# Mutating a minibinder against a ChrR-like cupin

The target is a bacterial ChrR-like cupin domain-containing protein.

Target sequence: MCPSGVARNLIWPGLFLVAGGVVSAQTARTGVRIVTPSDIQWVPVPGYPSGYTRMMLEGKADEPGAHTYRVRIPAGFRVEPHTHPADERITVLQGPWYLGLGESFDTSRLKALPTGSFVIIPAGTPHFNSTENEAIVQVHGVGVVSITFVSTKRERH

Starting binder: MDIEDYELAVIQAEAIGLEASLEETDDGIYLILVTKDGQEFIAKLIEEDDEYLIFKASLDDEVNIITFKKKEEE

Structure prediction before any mutation:
């Protein structure tokens, strides 16, 4: 004599179909983001050679708010003197990365920053950088990610 | 519309290894940028004030904000 009339096992199949949606919703609700080195998907930065690549870990480059990104810089690359509108907090993940201060590119002023180095470059500080071998840096900041190049000709009358 | 300021933007882009040219159109001012490996990007002038020209280069969902300082007067 079966009081339920329906096989006990058939009541459960509907719960398994909902489980898939629950897993997806739980992942979205945590807000936890984990990125390992093998998860990085390097994409070209618009206006740079294809070997100059970046991944945004947090935020969008053209939006205000917190941002975190990594840049992979090809060997033998130079970034001419420039400033940023916000402080840059830079961690060297694969060094050396060469940094100099000033408005003119001057190789005698470059300081080699090995893997593990940390630098804060205040907003509006003119600087330039280079690589000998491929380098990777991580940048943290708040605000729009932008670069302002300083004129290489500073002639005054 | 001071063409001399835009020519400075071209010179600064060329200093970082890009071929650059300026295009003035009915809907705005653009830099056409070509990388050493032949990739072409279009950067649109999105903001201008007394000191700065601000361009936005885009490729797919990626953007790069590139700002050029205008030539000083005097």
């Amino acid at each position: 004599m079966c009081p339920s009339g329906v096989a006990r096992n058939l009541i459960w199949p509907g719960l398994f179909l909902v489980a898939g949606g629950v897993v997806s919703a739980q992942t979205a609700r945590t807000g936890v983001r984990i990125v390992t080195p093998s998860d990085i998907q390097w994409v070209p930065v618009p206006g740079y050679p294809s070997g100059y690549t970046r991944m945004m870990l947090e935020g969008k480059a053209d939006e205000p708010g917190a941002h975190t990104y990594r840049v992979r810089i090809p060997a033998g690359f130079r970034v001419e003197p420039h400033t940023h509108p916000a402080d840059e907090r830079i961690t060297v993940l694969q060094g050396p990365w060469y940094l100099g201060l000033g408005e003119s590119f001057d190789t005698s002023r470059l300081k080699a920053l090995p893997t593990g180095s940390f630098v804060i470059i205040p907003a509006g500080t003119p600087h330039f950088n280079s690589t000998e071998n491929e380098a990777i840096v991580q940048v943290h900041g708040v605000g729009v990610v932008s670069i302002t190049f300083v004129s290489t000709k500073r002639e005054r009358h | 519309m001071d063409i001399e300021d835009y020519e400075l933007a071209v010179i600064q882009a060329e200093a970082i290894g890009l071929e650059a040219s300026l295009e003035e159109t009915d809907d705005g001012i653009y830099l056409i940028l070509v990388t050493k490996d032949g990739q072409e990007f279009i950067a649109k002038l999105i903001e201008e004030d007394d000191e700065y020209l601000i361009f936005k280069a885009s490729l797919d969902d990626e953007v790069n904000i590139i700002t050029f300082k205008k030539k000083e007067e005097e």

All structures and outcomes here are computed predictions, and real binding may differ.

## Round 1: F41L+S58I

What happens when the binder's F41, which rests on the target's P46 and G47, becomes leucine, and S58, which grazes that proline, becomes isoleucine?

Predicted binding is far weaker, and no reliable pose emerges. Losing the flat ring against this loop may matter, though either mutation could be responsible. The starting sequence remains the working design, the best so far and the basis for the next round.

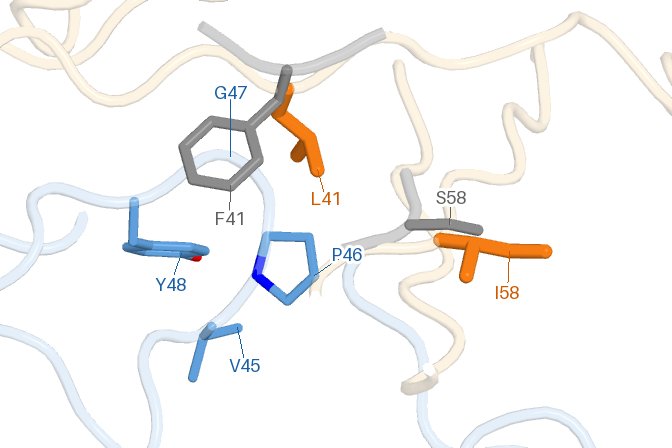
F41L+S58I overlaid on the earlier pose near target residues V45 to Y48, with old side chains gray, new ones orange and the target blue. In every panel, a dashed line is a polar contact in that particular model; the text counts only contacts that most of the models share.

## Round 2: I16N+F68A

The binder's helix residue I16 touches the target's E80 and F149, while F68 has no steady partner. How do asparagine and alanine fare in their places?

The modelled interaction gets much weaker, leaving the pose uncertain. Polar asparagine probably suits the target's F149 poorly, and removing F68 could disturb the binder's fold. Neither is kept.

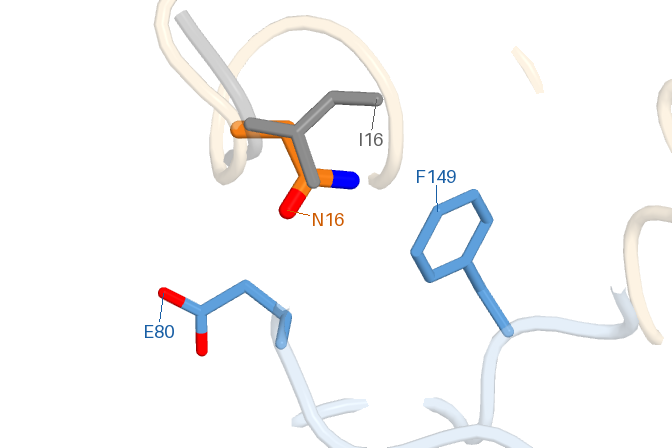
I16N overlaid on the earlier pose, beside the target's E80 and F149.

## Round 3: E62V+K69I

Binder E62 lies against the target's V43 and P46 and forms a salt bridge with its R54; binder K69 only brushes target F149. What if both become hydrophobic?

The pair is dropped, as predicted binding is far weaker. There is no dependable pose to inspect, but valine cannot form the salt bridge, a plausible part of the cost.

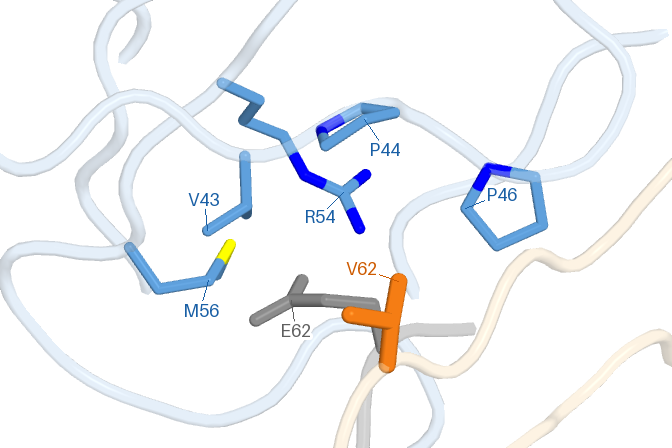
E62V overlaid on the earlier pose, near the target's V43, P46 and R54.

## Round 4: V63A

Binder V63 touches the target's A61 and D62, and its backbone hydrogen-bonds to target R54. What does trimming it to alanine do?

Predicted binding is essentially unchanged, and the working design keeps valine. Alanine loses the contact with A61 but retains the other two, suggesting that valine's extra bulk adds little.

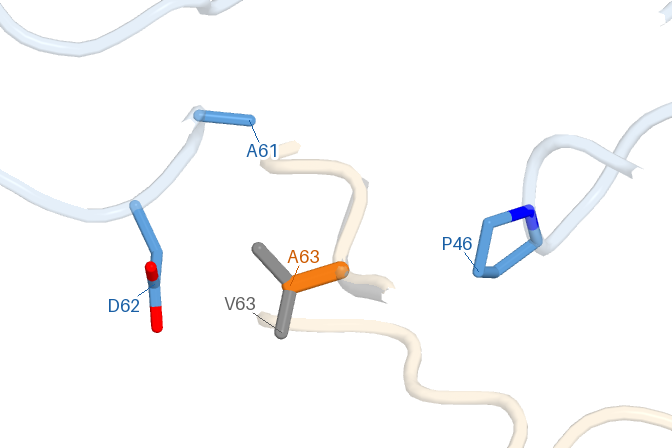
V63A with the target's P46, A61 and D62.

## Round 5: I16M

How does methionine compare with the binder's I16 against the target's E80 and F149?

The modelled interaction gets stronger, and I16M enters the working design. Methionine keeps both partners and also reaches the target's Y48, F77 and V79, so a longer, flexible side chain seems to fill this largely hydrophobic patch better. The pose shifts too, bringing binder A15 against target E80 and binder L18 against target P49.

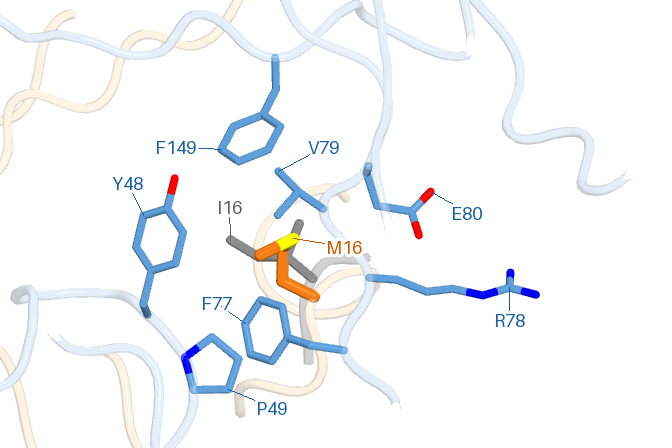
I16M among the target's Y48, F77, V79, E80 and F149.

## Round 6: D37N+I65V

Binder D37 hydrogen-bonds to the target's S50. Binder I65 contacts target D62 and S146 and pairs backbones with target I147. What follows from neutralizing one and shortening the other?

Predicted binding is weaker, so both are discarded. The hydrogen bonds survive, but valine no longer reaches the target's D62, and binder L59 leaves target P46. Thinner packing may be the cause, although the lost charge could contribute.

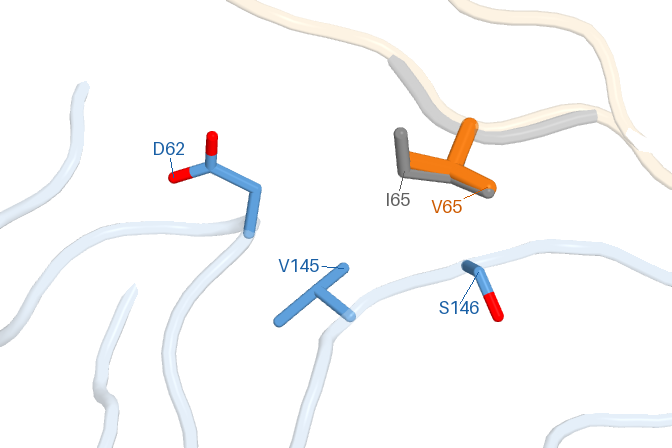
I65V near the target's D62, V145 and S146, with the old binder overlaid on the new pose.

## Round 7: Q12I+I42H

On the binder's helix, Q12 touches target F149 and hydrogen-bonds to the backbone of target V150; binder I42 has no regular partner. What do isoleucine and histidine bring?

Both join the working design, because predicted binding is stronger. I12 gives up the hydrogen bond and sits against the target's E80 and F149, while binder I11 gains target R156. H42 stays out of contact, making better packing at position 12 the likelier explanation, though it is not tested alone.

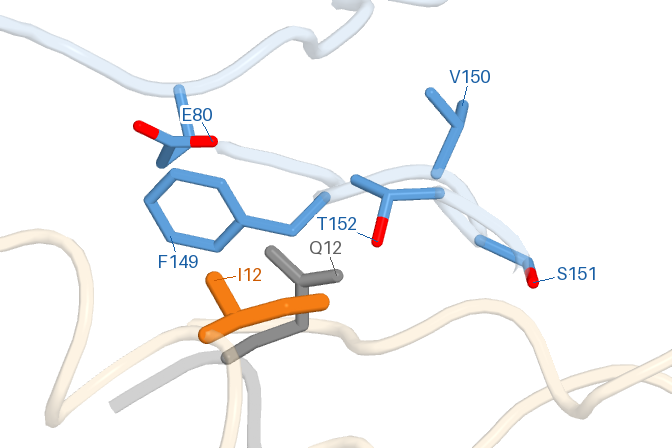
Q12I beside the target's E80, F149 and V150.

## Round 8: I12K

What if lysine replaces the binder's I12, next to the target's acidic E80 and aromatic F149?

The modelled interaction gets far weaker, and isoleucine stays. Lysine hydrogen-bonds to the backbone of target V150 but loses both packing partners and forms no salt bridge. A snug nonpolar fit appears to be worth more here than that hydrogen bond.

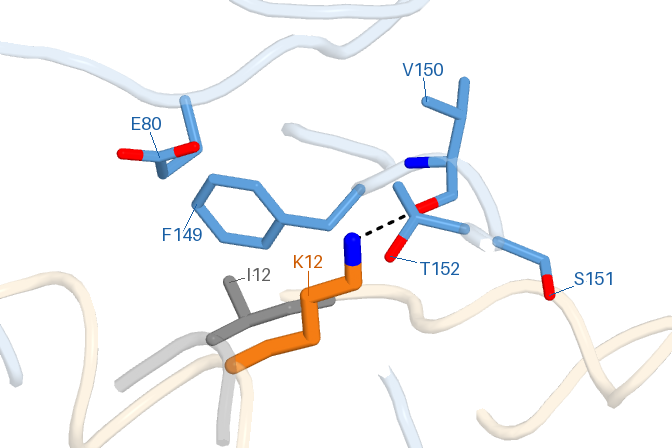
I12K with the target's E80, F149 and V150.

## Round 9: E62Y+V63L

Binder E62 pairs with target R54, and binder V63 touches target D62 and hydrogen-bonds to R54 through its backbone. How do the bulkier tyrosine and leucine compare?

Weaker predicted binding rules the pair out. Tyrosine still covers the target's V43 and P46, but both links to R54 disappear. As in round 3, the salt bridge may matter, though a second mutation again clouds the reading.

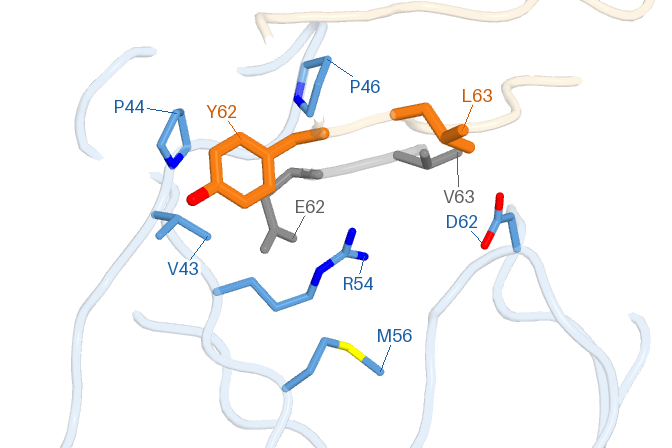
E62Y+V63L near the target's V43, P46, R54 and D62.

## Round 10: I12Y+I65Y

The binder's I12 meets target E80 and F149, and its I65 meets target D62 and S146. What does tyrosine do at both sites?

Predicted binding is much weaker, and the isoleucines remain. Both tyrosines keep the old partners, with Y12 adding target V150 and Y65 adding target V144, while binder I11 loses target R156. The contacts offer little explanation; the rings may simply fit awkwardly.

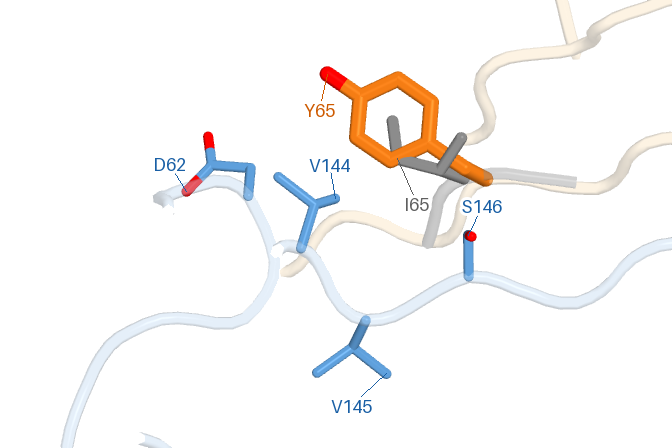
I65Y beside the target's D62, V144 and S146.

## Round 11: I11W+K69I

Binder I11 now lies against the target's E155 and R156, and binder K69 pairs backbones with target F149. How do tryptophan and isoleucine affect these contacts?

The modelled interaction gets weaker, so neither is adopted. W11 trades its partners for target R154, I69 loses the backbone pairing, and binder Y52 leaves target T148. Together these changes suggest a loosening at the end of the paired strands.

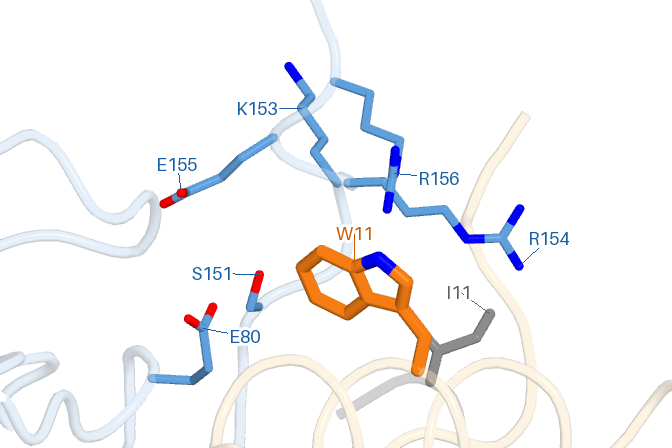
I11W near the target's R154, E155 and R156.

## Round 12: K71F

K71, in a binder loop, has no steady contact with the target. What does phenylalanine do there?

Lysine is retained, since predicted binding is weaker. The ring reaches the target's R154 and E155, but binder I11 loses target R156. This highly charged stretch may be a poor setting for a hydrophobic ring.

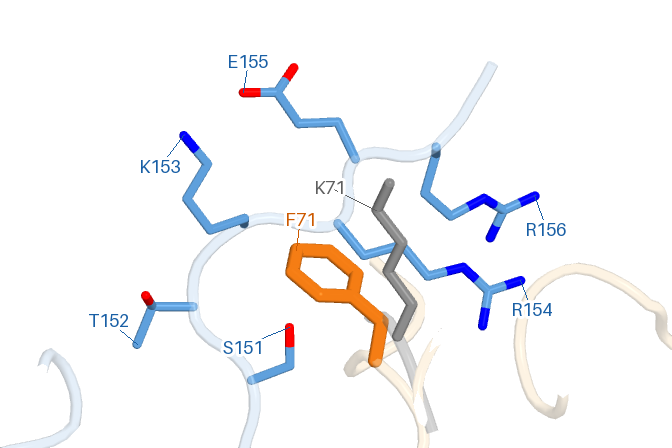
K71F alongside target residues S151 to R156.

## Round 13: E14L+L33G

Binder E14 forms a salt bridge with target R156, and binder L33 rests on target G47. What comes of switching to leucine and glycine?

Predicted binding is far weaker, and the working design stands. Neither new residue holds a contact with the target. Both losses could count, and glycine may also destabilize the binder's strand.

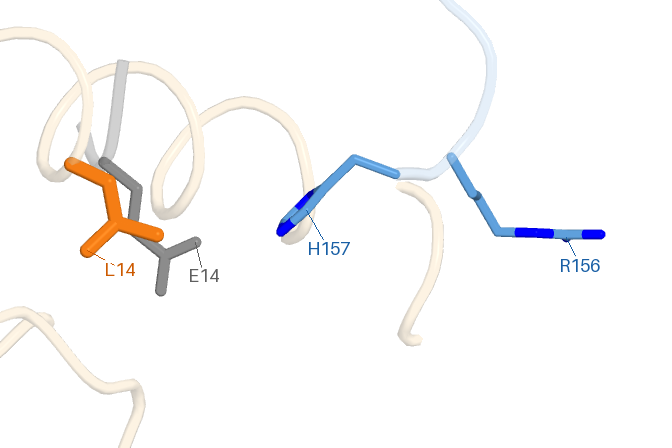
E14L near the target's R156 and H157.

## Round 14: V63I+I65M

The binder's V63 and I65 both touch target D62, and I65 also meets target S146. What is the effect of isoleucine and methionine here?

The modelled interaction gets much weaker, so these are set aside. I63 preserves valine's contacts, whereas M65 keeps only its backbone pairing with target I147. The lost side-chain packing points to position 65, without proving it.

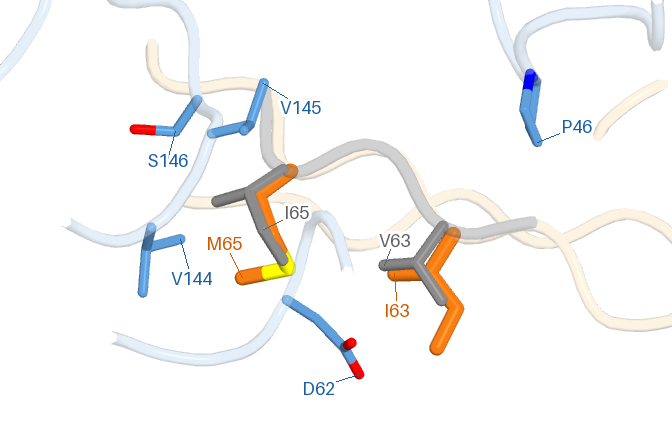
V63I+I65M with the target's D62, V144 and S146.

## Round 15: I12M+E73D

Binder I12 contacts the target's E80 and F149, while binder E73 has no steady partner. How do methionine and aspartate fare?

Far weaker predicted binding leaves the working design as it is. M12 keeps target F149 but exchanges E80 for S151 and T152, and D73 gains nothing. Position 12 probably needs isoleucine's compact, branched shape as well as its hydrophobicity.

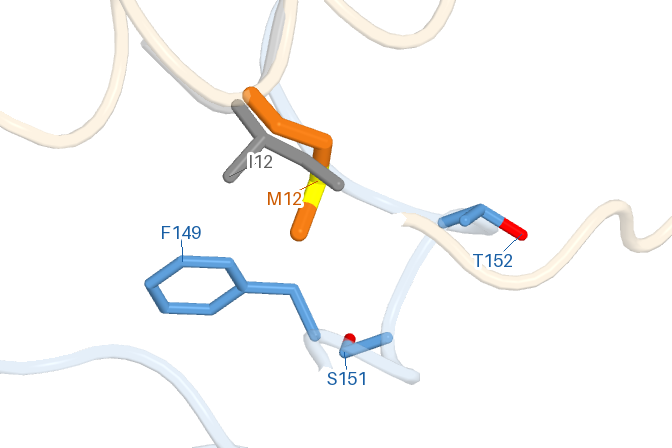
I12M near the target's F149, S151 and T152, with the old binder overlaid on the new pose.

## Round 16: A57V+S58T

Binder A57 sits against the target's P46, which binder S58 only skims. What happens when both become slightly larger and branched?

The modelled interaction gets stronger, and both are carried forward. Their contacts stay the same and binder N64 loses target Y48, so contacts do not explain the gain. Valine and threonine favor β-strands and may steady this one.

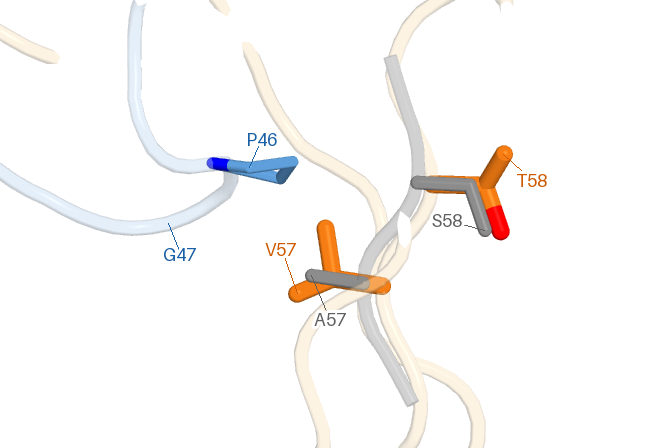
A57V+S58T beside the target's P46 and G47.

## What this target wants from a binder

The best design combines Q12I+I16M+I42H+A57V+S58T. Its predicted binding is far stronger than at the start, with a confidently modelled interface.

Final binder: MDIEDYELAVIIAEAMGLEASLEETDDGIYLILVTKDGQEFHAKLIEEDDEYLIFKVTLDDEVNIITFKKKEEE

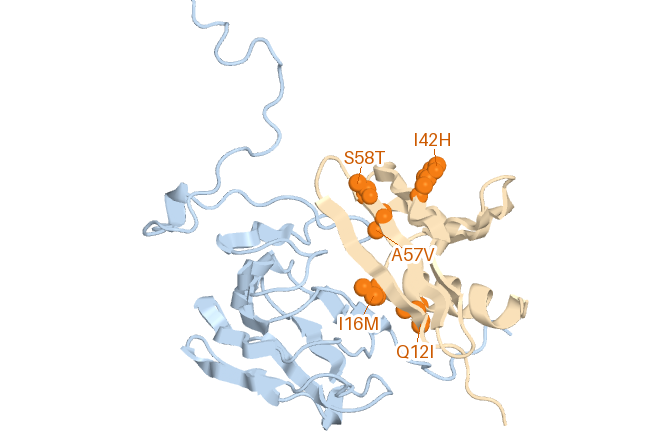
The final complex, with the target pale blue, the binder pale orange and side chains changed from the start as orange spheres.

The predictions favor a binder strand that pairs through I65, T67 and K69 with the backbone of the target's I147 and F149. Beside it, they favor well-fitted hydrophobic helix residues: compact isoleucine at 12 against target E80 and F149, and longer methionine at 16, reaching target Y48 too.

Around the target's P46 and G47, the favored binder offers nonpolar L33, F41, V57 and L59, with T58 alongside. It also keeps isoleucine at 65 and three polar links: E62 to target R54, N64 to the backbone of target P46, and D37 to target S50. Position 63 tolerates alanine.

The predictions disfavor lysine at binder position 12 and phenylalanine at 71. Paired mutations also caution, less firmly, against replacing E62 or I65, making position 16 polar, or shrinking L33 or F41. Touching more target residues does not by itself strengthen predicted binding.